# A minibinder interface on a CdiI immunity protein

The target was a CdiI immunity protein domain-containing protein from Alphaproteobacteria, possibly a single domain of a longer chain.

Target sequence: MPAQMSDEFEGLCVGLDTALCRPHARAATIEDSRKRLDSAIHEALSGFDAASLVSLRDFISDVLASDDPAKQLEELWMNLKPTKVFFGGSNADESNSAYVYIFKQVRRAIEEKLTSAE

Its binding site combined a helical surface, including I30, S33, L37 and Y101, with two loop regions, one around R26 and the other running from P82 through V85 and F87. An 85-residue minibinder faced this site mainly with its third and fourth helices and the loop between them.

Starting binder: SKKELLEQAIDFGNNNKFSKKVTKKVKKAIKSGKPITQEQMNELVDLATKSYNKKYAKKGRTVDEDMVRFFLYQFVMFLDALKEQ

Backbone model:
Amino acid sequence: MPAQMSDEFEGLCVGLDTALCRPHARAATIEDSRKRLDSAIHEALSGFDAASLVSLRDFISDVLASDDPAKQLEELWMNLKPTKVFFGGSNADESNSAYVYIFKQVRRAIEEKLTSAE
Amino acid sequence: SKKELLEQAIDFGNNNKFSKKVTKKVKKAIKSGKPITQEQMNELVDLATKSYNKKYAKKGRTVDEDMVRFFLYQFVMFLDALKEQ
């Protein structure tokens, strides 16, 4: 059975899907693509206060530490009936999934925001 | 090691389900000895994204092209590293 979704995680995913669907110029380079993803993540996180960011970080960390994080993250994402879906992955580590990659980047962005607020 | 890199490249290609056409075009570009141009990369991204959308993006969904570009670029880097070994 999939992990129980927190309200913060649902809000992040809805916001991220919205940000990724905004019209934009086609990326010309790999760096442009990375910047676009980073921008969408920061947009999705912009409305979260510190307590919500901590809760979100902890939820993401729990899913990433589970037996099959790629499957759980994809199932959680798809359950929200998003417009965007992700395909691809890397065998460089346990993040053999674009979903794992993306949510690791979200967690990194959360940690940076929490460090800056201190 | 060369053996570890080859295994990673095979697994990467399988996990991303890059078509034989995409893989062949990447190998041809690497064989030329020149960096893959932006036009070549965009052609490969278009081909891969079209295939993924046909297979996976149903009922109003679309595959995120930036993630396709990101992992296709990693595929190119793996194959290029194998050539240098």
């Amino acid at each position: 059975m999939p992990a129980q979704m927190s309200d913060e995680f649902e809000g992040l995913c809805v916001g991220l899907d919205t940000a990724l669907c905004r019209p934009h110029a086609r990326a010309a380079t790999i760096e442009d693509s990375r910047k676009r993803l980073d921008s969408a993540i920061h947009e999705a996180l912009s409305g979260f206060d510190a307590a919500s960011l901590v809760s979100l970080r902890d939820f993401i960390s729990d899913v990433l530490a589970s037996d099959d994080p790629a499957k759980q993250l994809e199932e959680l994402w798809m359950n929200l009936k998003p417009t965007k879906v992700f395909f691809g992955g890397s065998n460089a580590d346990e993040s053999n999934s674009a979903y794992v990659y993306i949510f690791k980047q979200v967690r990194r962005a959360i940690e940076e925001k929490l460090t800056s607020a201190e | 090691s060369k053996k570890e890199l080859l295994e990673q490249a095979i697994d990467f290609g399988n996990n991303n389900k890059f078509s034989k056409k995409v893989t062949k075009k990447v190998k041809k570009a690497i064989k030329s000895g020149k960096p893959i141009t932006q036009e070549q990369m965009n052609e490969l991204v278009d081909l891969a994204t079209k295939s993924y959308n046909k297979k996976y993006a149903k009922k109003g969904r679309t595959v995120d092209e930036d993630m396709v570009r990101f992992f296709l670029y990693q595929f190119v880097m793996f194959l290029d590293a194998l050539k240098e070994q």

Every structure and binding outcome described here was predicted by computation, and none was measured. Each mutant was compared with the template, the best design up to that point. Below, target residues are identified as such, and all others belong to the binder.

## Helices 3 and 4

The N42->A, D46->V, F70->M mutant was predicted to bind about as tightly as the template and was not retained. In helix 3, N42 lost its hydrogen bond and D46 its salt bridge to target R26. In helix 4, the flexible M70 kept the phenylalanine's contacts with target I30 and Y101 and added target S33 and R34. Either the losses mattered little or methionine offset them.

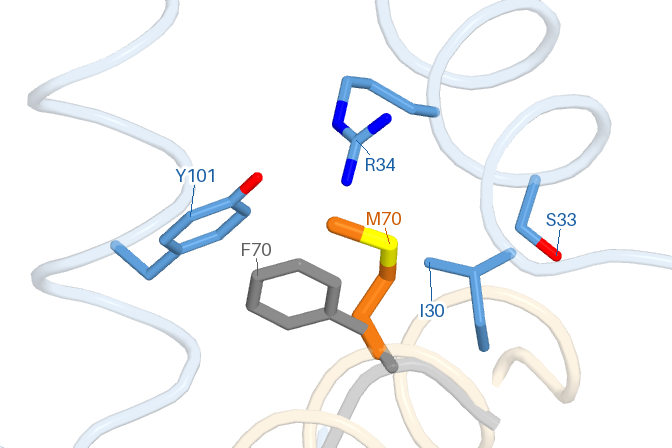
F70->M beside target I30, S33, R34 and Y101, with the old side chain in gray, the new one in orange and target residues in blue. These views use one predicted model apiece and draw its polar contacts as dashes; the text counts only contacts that most of the models share.

For D66->K with Y73->L, both in helix 4, the model indicated severely impaired binding. D66 had hydrogen-bonded to target S33 and lain against target R36, while Y73 had touched target I30. No reliable complex emerged. Lysine beside an arginine may have been repelled, although the two mutations were not separated.

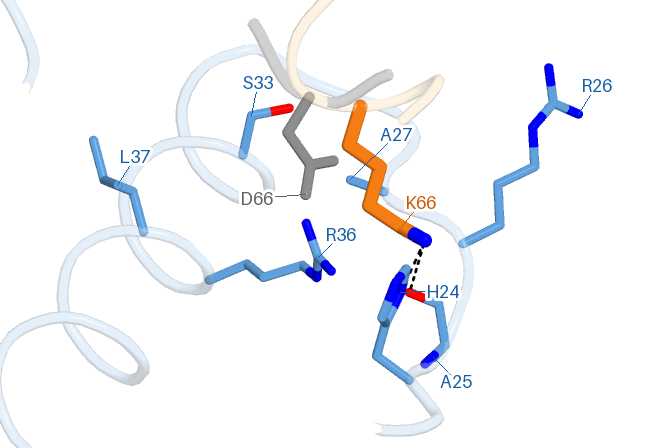
D66->K with target H24, R26, S33, R36 and L37.

The predicted binding outlook for Q38->N with Y52->L was positive, and this helix 3 mutant became the template. The shorter N38 gave up a hydrogen bond to the backbone of target A28, while L52 rested on target F87 as tyrosine had. V63 now also reached target F87, and R61 bonded to the backbone of target P82. The smaller leucine may have let the neighbouring loop settle more closely.

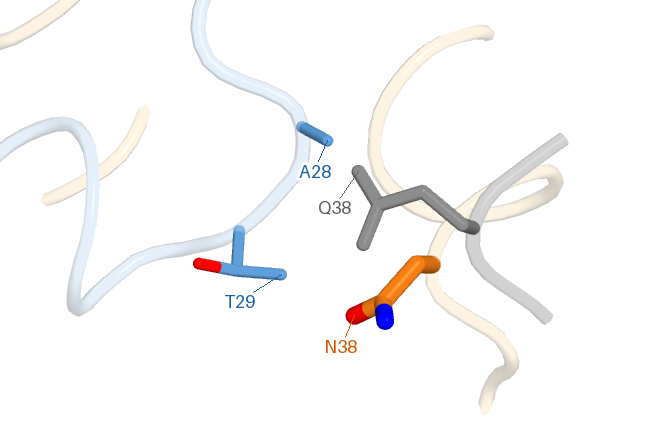
Q38->N next to target A28 and T29.

## The flanks and the connecting loop

The N16->Q mutant was expected to bind about as tightly as the template, which was kept. This loop residue moved from target F87 to a hydrogen bond with the backbone of target N96, while N15 lost touch with target G89. The exchange appeared to be even.

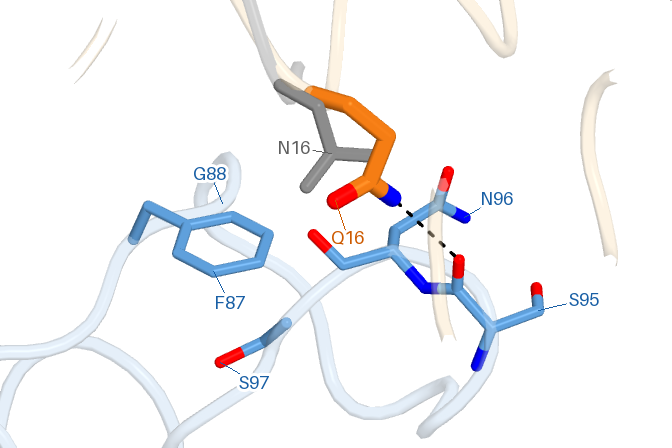
N16->Q among target F87, G88, S95, N96 and S97.

Modelling of D46->G indicated impaired binding, and it was discarded. The salt bridge to target R26 disappeared, N42 lost the same partner, and the binder shifted on the target. Since the earlier valine mutant had tolerated losing these contacts, glycine's tendency to loosen a helix may have contributed.

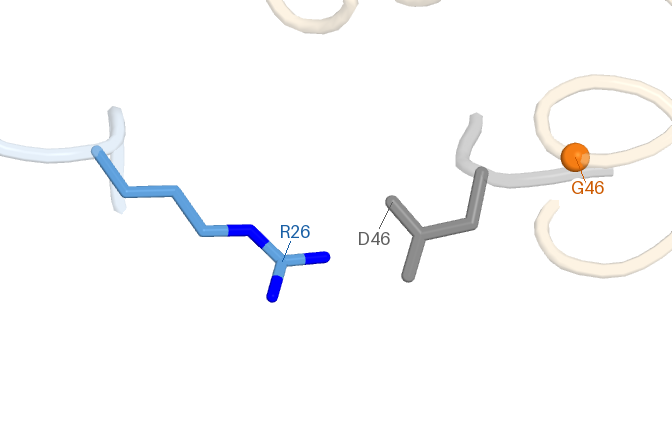
D46->G opposite target R26.

For F12->Q, R61->Y and D66->N together, the computed outlook was strongly negative, and the template stood. F12 in helix 1 had touched target S95, R61 in the connecting loop had lain on target M78 and V85, and D66 had formed a salt bridge with target R36 in this template. No dependable binding mode remained. Removing the charge at position 66 was one plausible cause.

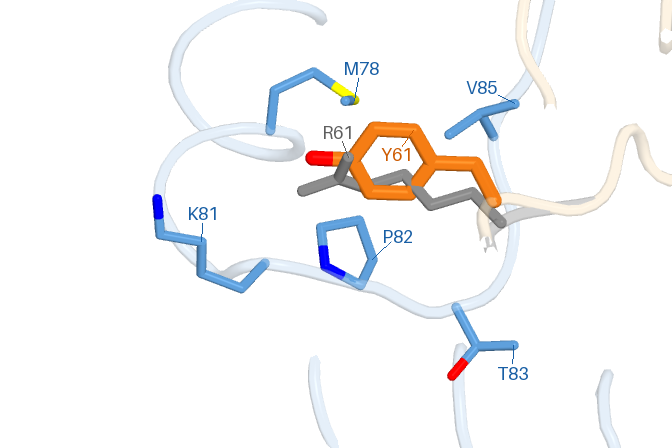
R61->Y near target M78, K81, P82, T83 and V85.

The N16->L, R61->W, V63->I mutant was predicted to bind less tightly than the template and was set aside. L16 moved to target N96, W61 kept target M78 and V85 but lost the bond to target P82, and I63 touched target V85 as well as F87. Meanwhile, D64 lost its backbone hydrogen bond to target V85. Bulkier side chains may have disturbed the pairing of the two backbones.

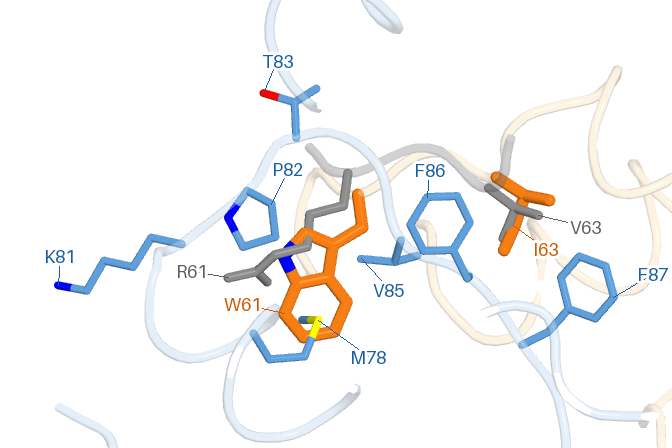
R61->W and V63->I along target M78, P82, V85, F86 and F87.

The model reported greatly impaired binding for D11->E with D64->R, and neither was kept. D11 in helix 1 had only grazed target N96, whereas D64 in the loop had paired with the backbone of target V85 and rested on target F86. The mutant could not be placed with confidence. Charge reversal at the more central position was the likelier cause, given the nearby target K84 and R36.

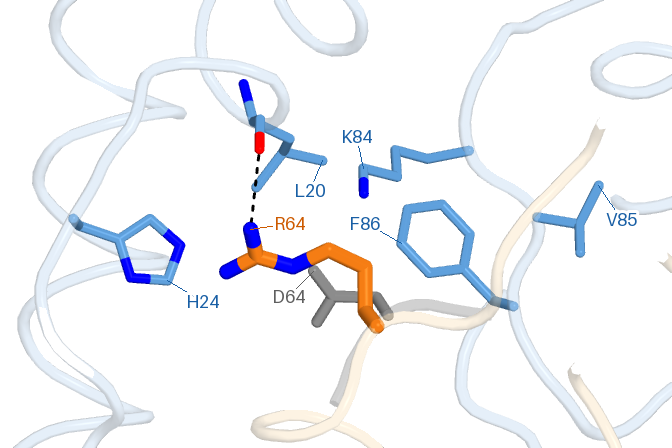
D64->R with target L20, H24, K84, V85 and F86.

## Helix 4 and its surroundings

The computed outlook for Q74->E was positive, and it entered the template. Glutamine at this helix 4 position had made no lasting contact, but glutamate formed a salt bridge with target R34. D64 also gained a salt bridge to target R36, and Y56 a hydrogen bond to the backbone of target G88. Because the mutation changed charge with hardly any change in size, it suggested a preference for acidic partners along this target helix.

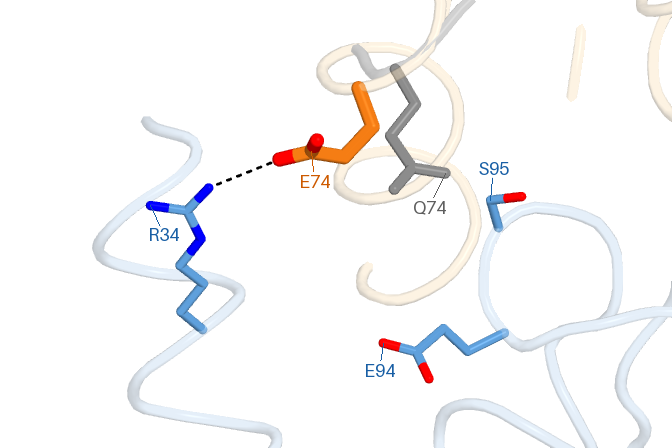
Q74->E near target R34, E94 and S95.

The Y56->V, V68->L, R69->Y mutant was predicted to bind far less tightly than the template and was dropped. V56 in helix 3 exchanged target F87 and G88 for target V85, and L68 in helix 4 scarcely reached target F87. Its neighbour Y69 bonded to the backbone of target A28 but lost arginine's bonds to target A27 and S33. Relieving the like-charge approach of R69 to target R26 evidently did not compensate for the combined changes.

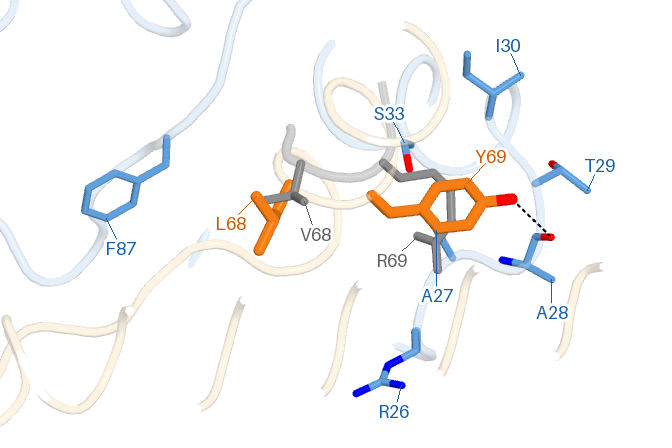
R69->Y and V68->L with target R26, A27, A28, I30, S33 and F87.

When N16->Q was introduced into this newer template, the model indicated impaired binding, so it was left out. N16 had no stable contact here, and glutamine again bonded to the backbone of target N96. However, D64 and D66 both lost their contacts with target R36. A peripheral gain seemed to come at the expense of the centre.

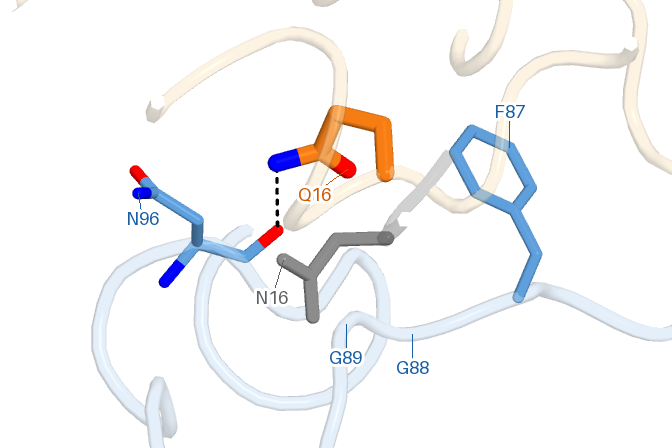
N16->Q beside target F87, G88, G89 and N96.

The predicted outlook for L52->Y, D64->S and M67->I was strongly negative, leaving the template unchanged. Y52 still touched target F87, and S64 kept the backbone pairing but lost the salt bridge to target R36. In helix 4, M67 had filled a hydrophobic pocket, and the shorter, branched isoleucine no longer reached target L37, F87 or A98. Charge pairing and packing were thus reduced together, and either could have mattered.

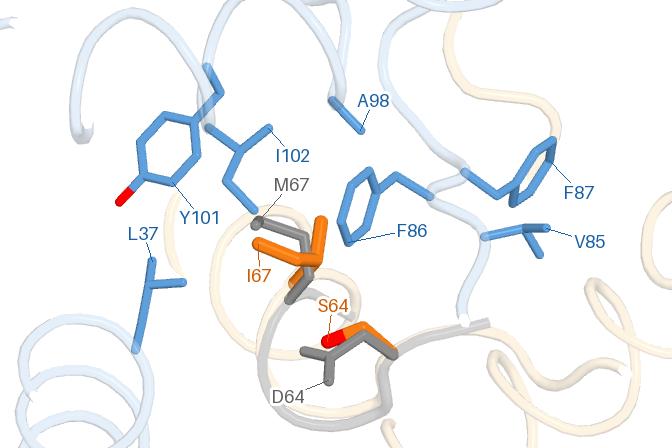
M67->I and D64->S with target L37, V85, F86, F87, A98, Y101 and I102.

The E65->Y mutant was expected to bind much less tightly than the template and was rejected. E65, early in helix 4, had formed a salt bridge with target R26, against which tyrosine merely rested. The binder shifted, and Y56 and V63 lost target F87. This single mutation suggested that the acidic side chain helped to hold the whole interface in register.

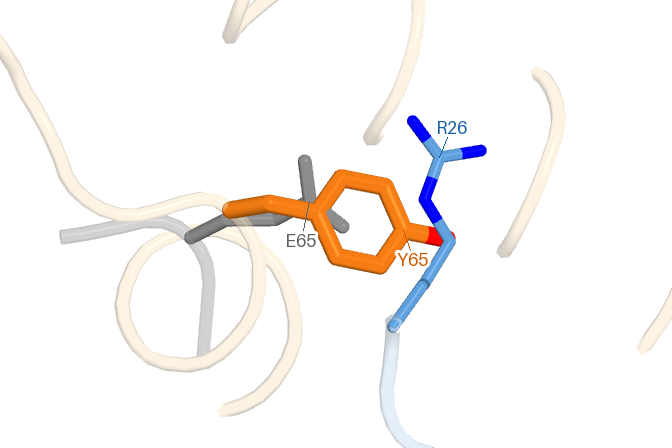
E65->Y facing target R26.

Modelling of F70->W showed heavily impaired binding, and it too was rejected. Tryptophan kept target I30 and added a hydrogen bond to target Y101, but lost target R34. Both V63 and M67 came away from target F87, so the larger ring probably prevented close seating.

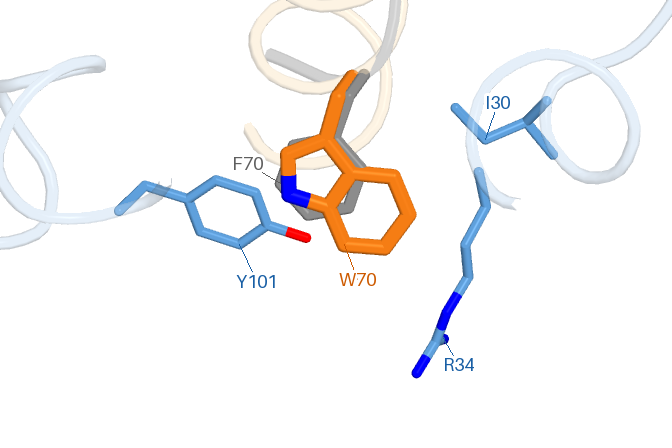
F70->W among target I30, R34 and Y101.

For F12->K, R61->G and F70->I, the computed outlook was strongly positive, and the mutant became the template. Position 12 had no stable contact before or after, and G61 only brushed the target loop on which arginine had lain. I70 left target I30 and Y101 to sit against target S33, R34 and L37, while D66 gained a hydrogen bond to target H24. Less bulk at positions 61 and 70 may have allowed a closer fit, but no mutation was tested alone.

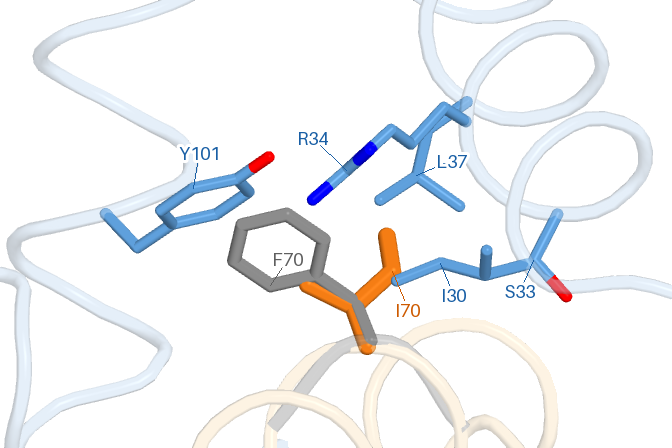
F70->I with target I30, S33, R34, L37 and Y101.

## The hydrophobic pocket and the rim

The N16->Q, M67->I mutant was predicted to bind about as tightly as the template and was not adopted. Position 16 made no stable contact in either form. I67 lost target A98 and Y101 but retained target L37, F86, F87 and I102, and D64 gained a salt bridge to target K84. Isoleucine was therefore tolerable here, which pointed to D64->S, L52->Y or the different template as the source of the earlier loss.

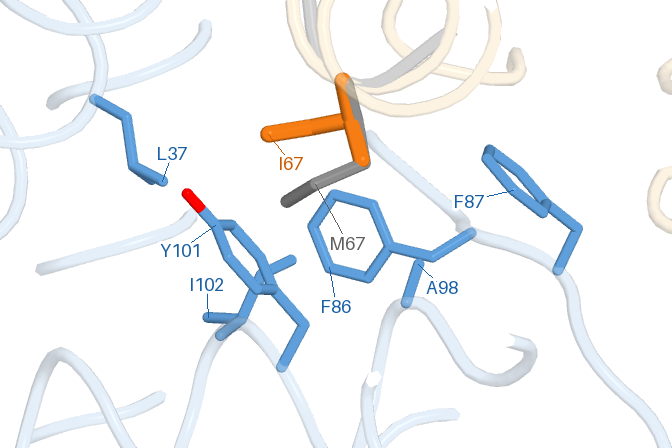
M67->I within target L37, F86, F87, A98, Y101 and I102.

The model indicated unaltered binding for the reversion N38->Q, and the template was kept. Glutamine restored contact with target A28, which asparagine had barely reached. This indifference suggested that Y52->L had driven the earlier paired gain, although the template had since changed.

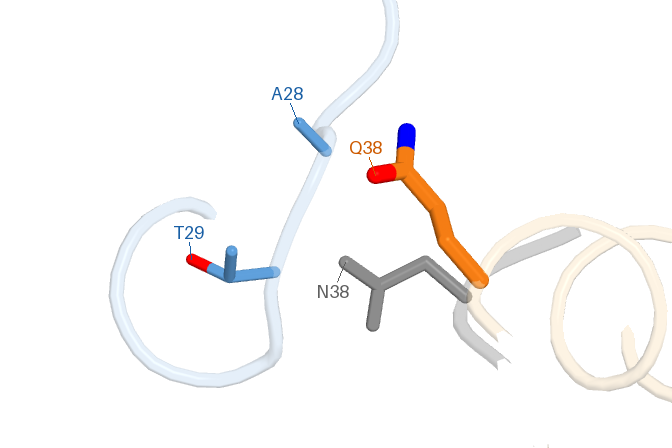
N38->Q next to target A28 and T29.

## The resulting interface

The best design carried F12->K, Q38->N, Y52->L, R61->G, F70->I and Q74->E. It had a confidently modelled interface and was predicted to bind far better than the starting binder.

Final binder: SKKELLEQAIDKGNNNKFSKKVTKKVKKAIKSGKPITNEQMNELVDLATKSLNKKYAKKGGTVDEDMVRIFLYEFVMFLDALKEQ

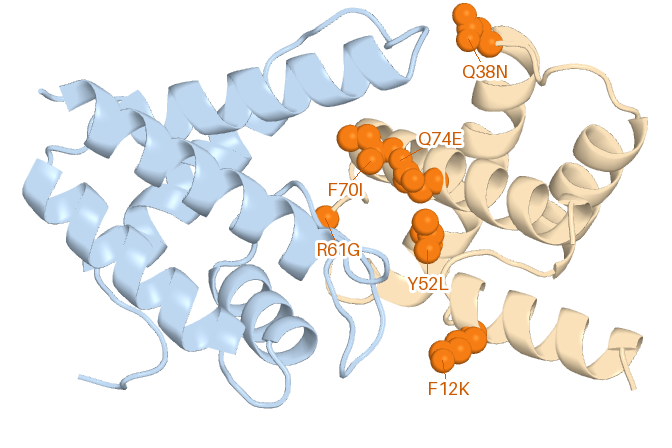
The whole final complex, with the target in pale blue, the binder in pale orange and side chains that differ from the start as orange spheres.

The predictions favoured acidic side chains facing the target's arginines: E65 for target R26, E74 for target R34 and, on evidence from combined mutations only, D64 and D66 for target R36. The favoured interface also paired the backbones of T62 and D64 with the target loop at T83 and V85. L52, Y56, V63 and V68 surrounded target F87, M67 and F71 supplied hydrophobic contact around target A98 and Y101, and R69 hydrogen-bonded to target A27 and S33.

Position 70 appeared to suit a moderately sized hydrophobic residue, and the best design had no side chain at position 61. Position 38 was permissive, and extra contacts from position 16 brought no predicted benefit. The predictions argued against tryptophan at 70, tyrosine at 65 and glycine at 46 and, less directly, against aromatic residues at 61 or removal of the negative charge at 64 or 66.